A tryptophan on a loop, with two arginines nearby, marks the site that this 69-residue minibinder covers on subtilisin inhibitor 1 from Solanoideae. Every structure and binding outcome described here is a computational estimate, and none has been measured.

Target sequence: MESEKCQCSQYQQYKYNEKSPKTWPELVGLLGDEAAKVIQAEIPNLQIIQIIHPPWALTQDLRDSRVRILVDRFNRVSMPPSIG

Starting binder: NHHSNLSPEEKKRIVKRLEKILDELYAIFQILAEMNKEEPSEEIMEMMMMTAGMIQGVNMMIEYVEHDA

Predicted structure:
């Protein structure tokens, strides 16, 4: 009596990863207020858009309807903006 | 901020070079972003993220050099 060994599904955790936040890598290098316009147009009901200048002292909270746009001393977006 | 032994002229020379590096990093990012737009690639996206990290590092060094405690 012989049965094929059933390959049990490898135990897979259902997606417990928090979703990666939406980001905008393509906006790096644009002026901060131009990047803000693009983001607002893409998400018209976004509640908070902040342009942050150095030294980039950010609060540690996360907010689903906020995008913080970090700019350099020349007002260029210095890292991909993200929801949070 | 920190206490610095650099003269104002030495600070300006360092910052001027860092700003040129920053300009080049933005230019590299733009090239990678254009390539990724034409043909999306996880490899190119990773290089874009690395380039953004370098931009942040250069900005942090500029702030460090210019701002005494």
């Amino acid at each position: 009596m012989e049965s094929e060994k059933c390959q049990c599904s490898q135990y897979q955790q259902y997606k417990y990863n928090e979703k990666s936040p939406k980001t905008w890598p393509e906006l790096v290098g644009l002026l901060g207020d131009e990047a803000a316009k693009v983001i607002q147009a893409e998400i018209p009901n976004l509640q908070i858009i902040q342009i942050i200048h150095p030294p980039w002292a950010l609060t540690q909270d996360l907010r689903d309807s906020r995008v913080r746009i970090l700019v350099d001393r020349f007002n260029r977006v210095s890292m991909p903006p993200s929801i949070g | 901020n920190h206490h610095s032994n650099l003269s104002p002229e030495e600070k300006k020379r360092i910052v001027k070079r860092l700003e040129k590096i920053l300009d080049e990093l933005y230019a590299i990012f733009q090239i990678l972003a254009e390539m990724n737009k034409e043909e999306p690639s996880e490899e190119i996206m990773e290089m874009m993220m690395m380039t953004a990290g370098m931009i942040q590092g250069v900005n942090m060094m500029i702030e460090y050099v210019e701002h005494d405690a």

The binder lays two helices across a surface made mostly of loops. On helix 1, E19 and D23 form salt bridges with the target's R73 and R76, while Y26 and F29 rest against the patch around target V28. On helix 2, Q56 and N59 meet the tryptophan, W56, and E66 also pairs with target R73. Each mutant is built from the best design so far and compared with it, and all changes are in the binder.

The first mutant combines F29L and I55H. F29 lies against target P25 and V28, and I55, on helix 2, against target S78. After these changes, the predicted affinity is much lower. No reliable complex emerges, so there are no new contacts to read. Leucine may cover less surface than the ring, or the polar histidine may fit poorly, but the two effects cannot be separated.

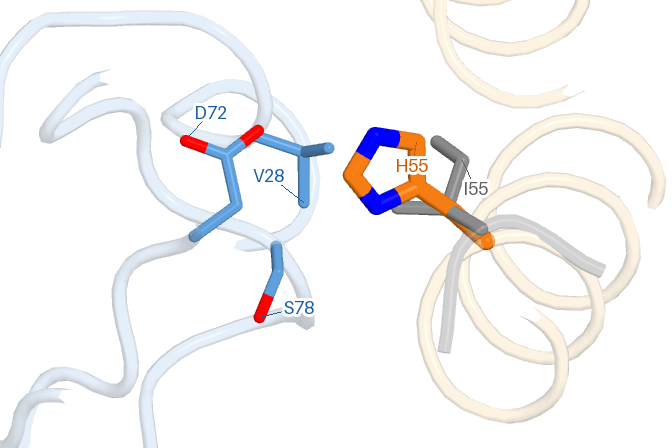
I55H near target V28, D72 and S78, with the old side chain gray, the new one orange and target residues blue, as in all the close-ups. Here and below, any dashes link polar atoms that lie close in one sampled model; the text counts only contacts that most of the models share.

I55K changes only the isoleucine that touches target S78. In this binder, it sharply reduces predicted binding, and the binder cannot be placed with confidence. Both mutants bring a polar side chain to position 55, which suggests that this spot suits a hydrophobic one. Lysine would have to shed water from its charge to sit there.

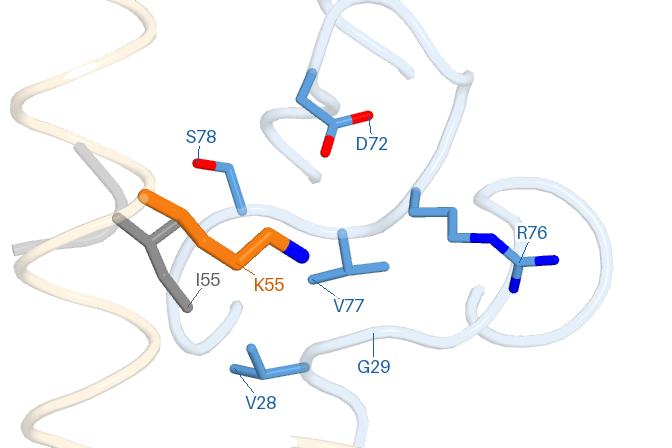
I55K among target V28, G29, D72, R76, V77 and S78.

The next mutant pairs M45F with D68Y. M45, on helix 2, only grazes target P25, and D68, in the terminal loop, has no lasting contact. With these changes, the binder is expected to bind more tightly, and both are carried forward. Neither new ring touches the target steadily, so the contacts do not explain the gain or show which change supplies it.

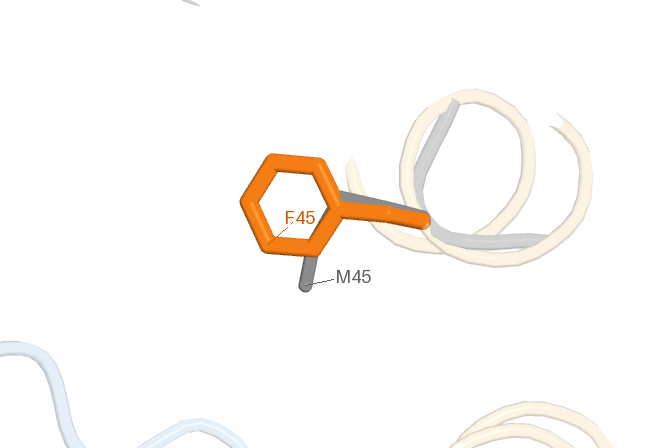
M45F, with the old binder laid onto the new pose and no target residue near enough to draw.

E19K and M48Y come next. E19 pairs with target R73 and leans on F74, while M48, on helix 2, rests on target P25. If these changes are introduced, binding is predicted to weaken greatly, and no dependable pose is found. A lysine facing an arginine would turn attraction into repulsion, and tyrosine may be too bulky beside the proline. Either could account for the loss.

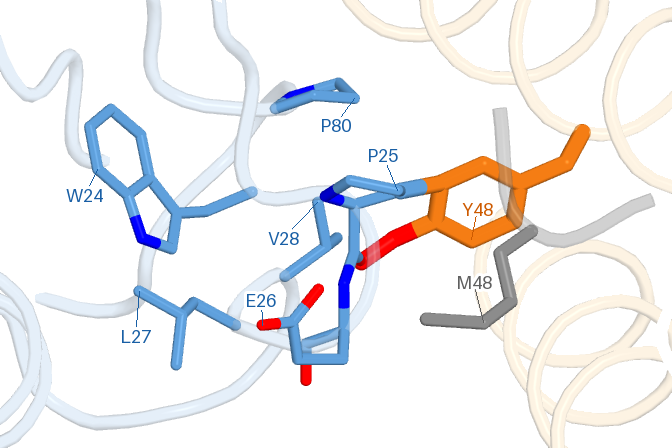
M48Y beside the target stretch from W24 to V28, and P80.

Another mutant joins M48I to Q56E. M48 touches target P25, and Q56 lies against target W56 while hydrogen bonding to S78. All told, this variant is predicted to bind far more weakly, with no trustworthy structure for the complex. Glutamate keeps the shape of glutamine but adds a charge and cannot donate a hydrogen bond, which may matter beside S78. The branched isoleucine may also lack methionine's reach.

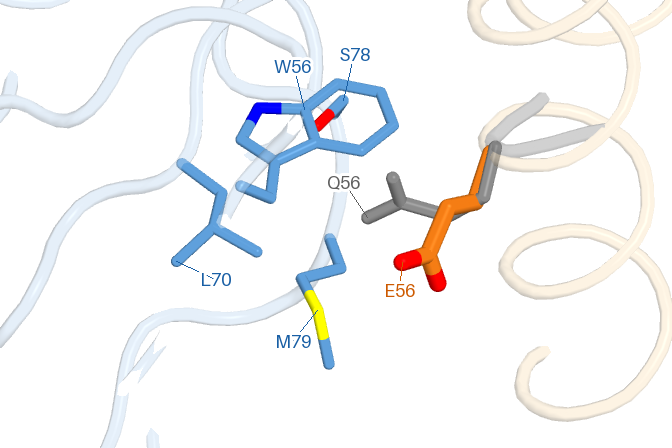
Q56E, laid onto the earlier design's pose, with target W56, L70, S78 and M79.

E42D shortens an acidic side chain early in helix 2 that has no steady contact with the target. After this change, the computed affinity is about the same. The aspartate makes no contact either, as might be expected of a conservative swap outside the interface, and it is not kept.

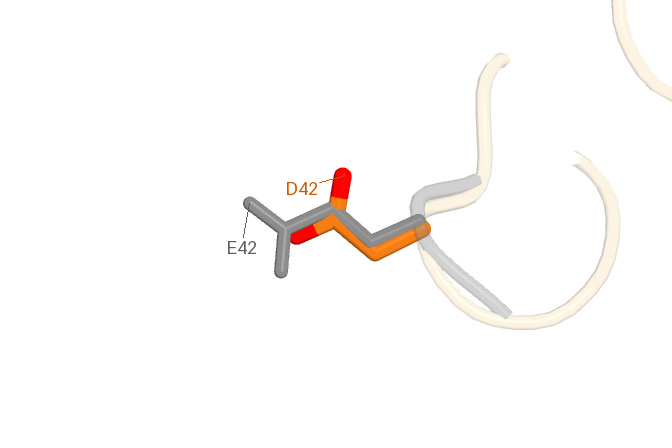
E42D, with the old binder laid onto the new pose and no target residue within drawing range.

V15K is tested together with Q56L. V15, on helix 1, just brushes target R73, and Q56 again starts from its contacts with target W56 and S78. In this binder, the pair greatly reduces modelled binding and leaves the pose uncertain. Leucine cannot hydrogen bond to S78, and lysine brings a positive charge near R73. Both mutants that replace Q56 are consistent with a need for its amide, though neither isolates it.

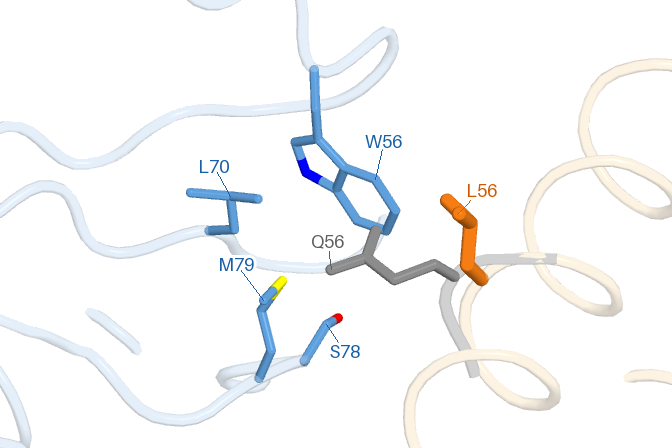
Q56L facing target W56, L70, S78 and M79.

E46D and E63S both fall on helix 2, where E46 has no lasting contact and E63 rests on target P54. With these changes, the binder is expected to bind less tightly. Neither new residue holds a contact, and binder N59 loses its contact with target D72. Serine is probably too short to reach the proline, although E46D may contribute, since aspartate is less favorable in a helix.

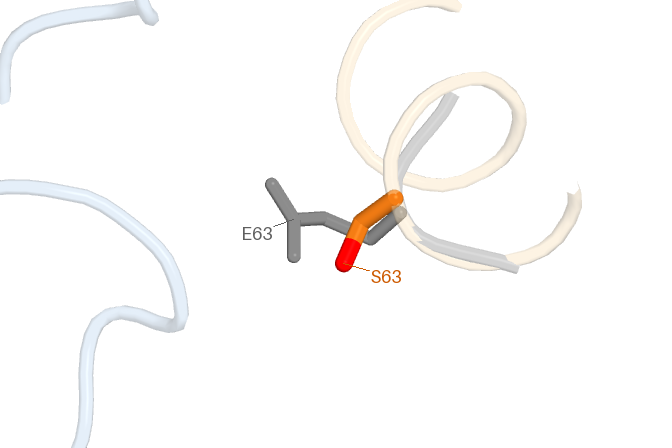
E63S, with the old binder laid onto the new pose and no target residue close enough to show.

E63K, made alone, reverses the charge of that same glutamate beside target P54. If it is introduced, binding is predicted to weaken greatly, and the complex cannot be modelled reliably. Lysine is long enough to reach the proline, so length alone seems insufficient here. The negative charge may help on a binder face that approaches the target's arginines.

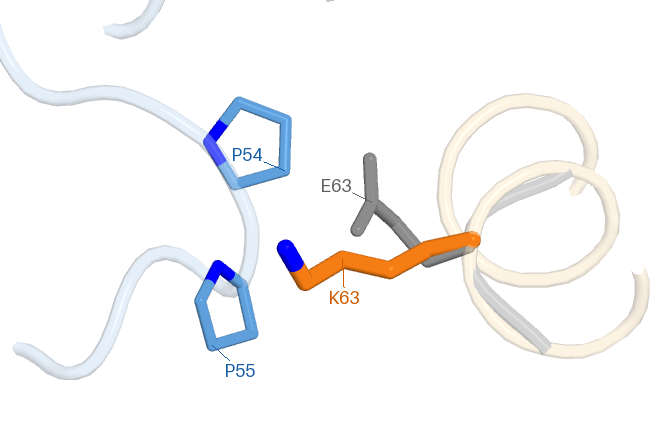
E63K, laid onto the earlier design's pose, next to target P54 and P55.

F29N and A33V sit one turn apart on helix 1. F29 at this stage touches target P25, V28 and P80, whereas A33 has no steady partner. All told, this variant is predicted to bind much more strongly, and it becomes the best design so far. N29 stays against V28 and hydrogen bonds to its backbone, and V33 reaches target E26. Elsewhere, binder F45 and M49 settle against P25, and binder Y26 trades its contact with target S78 for a hydrogen bond to the backbone of V77. Removing the large ring may let the helices seat differently while valine extends the interface, but neither change can take the credit alone.

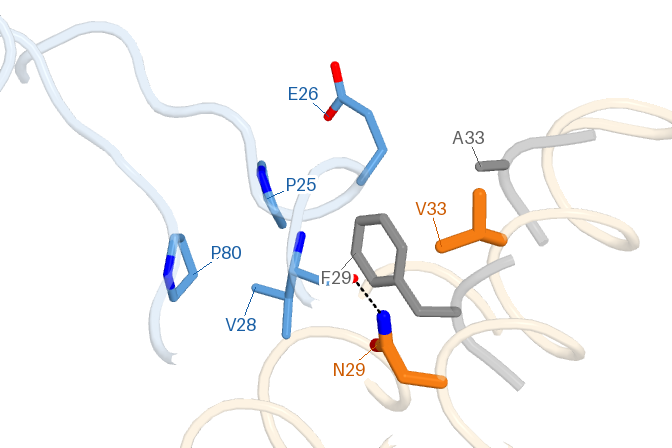
F29N and A33V with target P25, E26, V28 and P80.

A52M enlarges a helix 2 alanine that sits against target P80. After this change, the predicted affinity is much lower, and no convincing bound arrangement is found. The methyl group probably fills the available room already, so that methionine would push the helix away from the target.

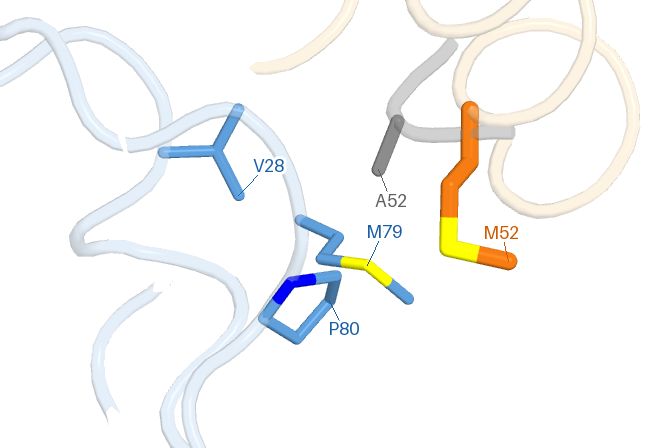
A52M beside target V28, M79 and P80.

The following mutant carries Y26E and I62Y. Y26 lies against target V28, G29, D72 and R76, with hydrogen bonds to D72 and the V77 backbone, while I62, on helix 2, touches target R73. With these changes, the binder is expected to bind far less tightly, and its placement becomes unreliable. Glutamate gives up the ring's broad surface and would put a negative charge near D72. That is a plausible cause, though crowding by the tyrosine at 62 could add to it.

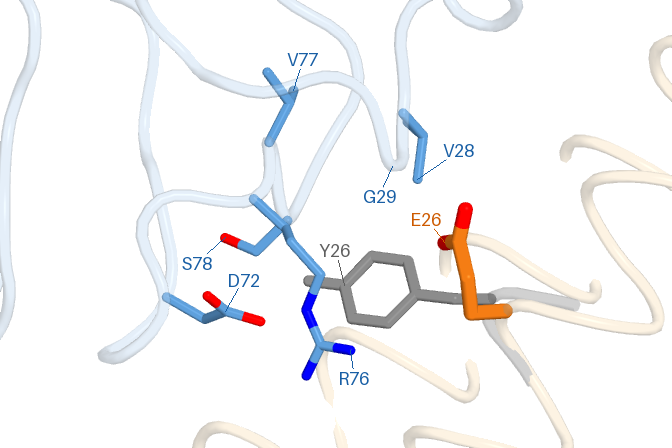
Y26E, laid onto the earlier design's pose, among target V28, G29, D72, R76, V77 and S78.

E34K reverses a charge on helix 1, at a position with no steady target contact. In this binder, it boosts predicted binding and is carried forward. The lysine finds no partner either, and binder Y26 loses its hydrogen bond to the target's V77 backbone, so the contacts do not account for the gain. Longer-range electrostatics or a steadier helix end are possible reasons.

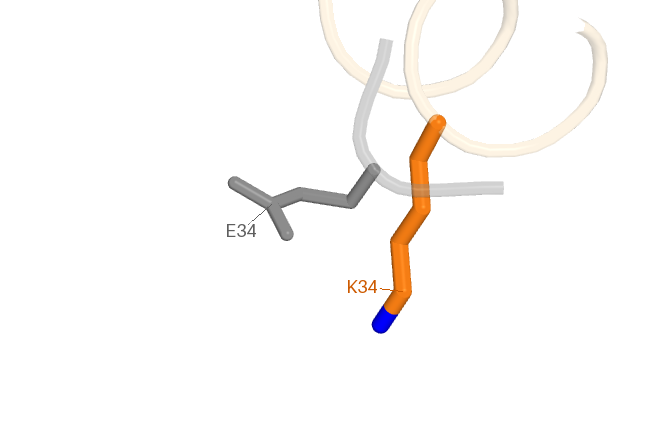
E34K, with no target residue near enough to appear.

E24S and N59M alter one residue on each helix. E24 has no lasting contact, and N59 lies against target W56 and D72. If both changes are introduced, binding is predicted to weaken greatly. M59 touches the same residues, but binder Q56 loses its hydrogen bond to target S78, which now bonds to binder Y26, and binder E63 comes away from target P54 and W56. The longer methionine may displace its neighbors on helix 2, while serine could destabilize helix 1.

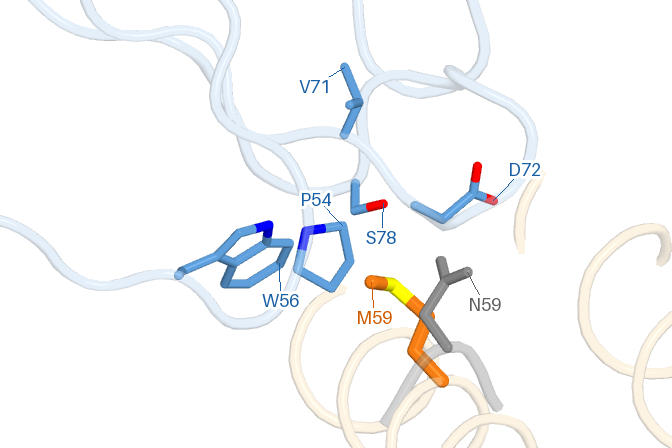
N59M with target P54, W56, V71, D72 and S78.

E66Q neutralizes the glutamate near the end of helix 2 that lies along target R73 and forms a salt bridge with it. All told, this variant is predicted to bind about as well as the best design so far, and it is not kept. Q66 only skims R73, and binder I62 loses touch with that arginine too. This salt bridge therefore seems dispensable, perhaps because binder E19 still pairs with R73.

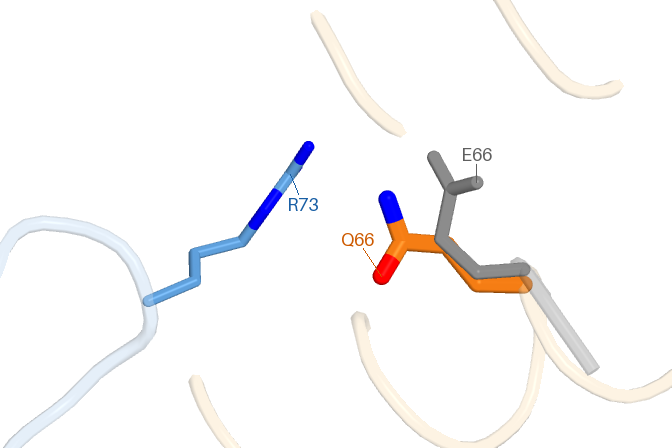
E66Q beside target R73.

E19W and V33L enlarge side chains at opposite ends of the contact face of helix 1. E19 bridges to target R73 and touches F74, and V33 meets target E26. After these changes, the computed affinity is much lower. W19 still touches F74 and L33 still touches E26, but the salt bridge is gone, along with the contact between binder I62 and R73. A new hydrogen bond from binder Q30 to the target's V28 backbone does not make up the difference. As with E19K, losing the acid is a likely cause, though a second change again clouds the picture.

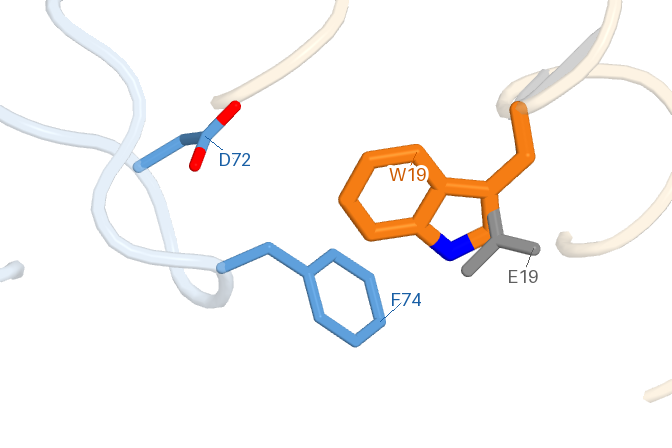
E19W, with the old binder laid onto the new pose, near target D72 and F74.

N29D is combined with E66G. N29 now simply rests against target V28, and E66 holds its salt bridge with target R73. In this binder, the pair severely reduces predicted binding, and no pose can be trusted. Since E66Q is tolerated, the lost charge at 66 is unlikely to be the whole reason. Glycine may fray the helix, or aspartate may be poorly accommodated against the nonpolar V28.

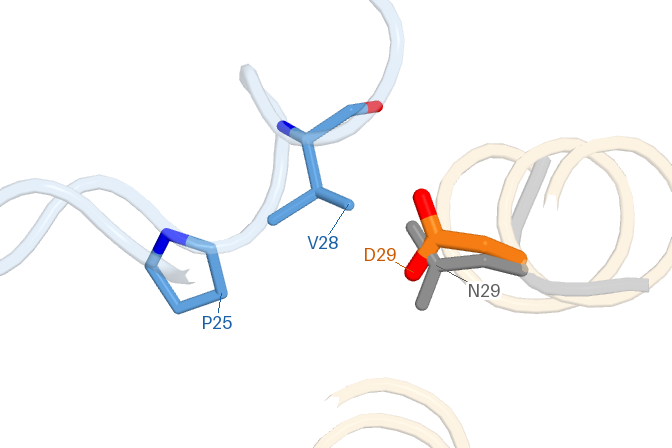
N29D, laid onto the earlier design's pose, by target P25 and V28.

The best design overall is the one reached with E34K. It carries F29N, A33V, E34K, M45F and D68Y, has a confidently modelled interface, and is predicted to bind much more strongly than the starting binder.

Final binder: NHHSNLSPEEKKRIVKRLEKILDELYAINQILVKMNKEEPSEEIFEMMMMTAGMIQGVNMMIEYVEHYA

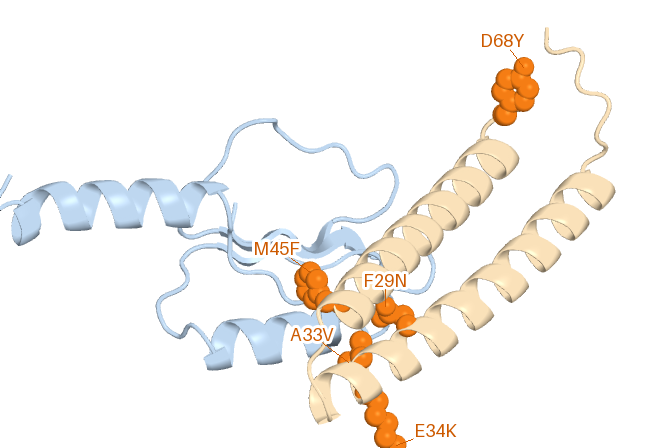
The whole final complex, with the target pale blue, the binder pale orange and the side chains that differ from the start as orange spheres.

Against this target, the predictions favor a closely fitted center with acidic side chains facing the arginines. On helix 1, that means acids at 19 and 23 for target R73 and R76, and a tyrosine at 26 that spans V28, G29 and R76 while hydrogen bonding to D72. Asparagine at 29 and valine at 33 are favored as a pair against target V28 and E26. On helix 2, the hydrophobic F45, M48 and M49 gather around target P25, a small residue at 52 fits against P80, and a hydrophobic one at 55 meets S78. The amides Q56 and N59 suit the region around target S78 and W56, and glutamate suits position 63 beside P54, whereas 66 accepts glutamine as well as glutamate.

The clearest things to avoid, each predicted from a single change, are lysine at 55 or 63 and a long side chain such as methionine at 52. Paired changes also argue, less firmly, against replacing E19, Y26, M48, Q56 or N59, and against aspartate at 29 or glycine at 66. Positions outside the interface deserve attention too, since lysine at 34 improves predicted binding without any steady contact with the target.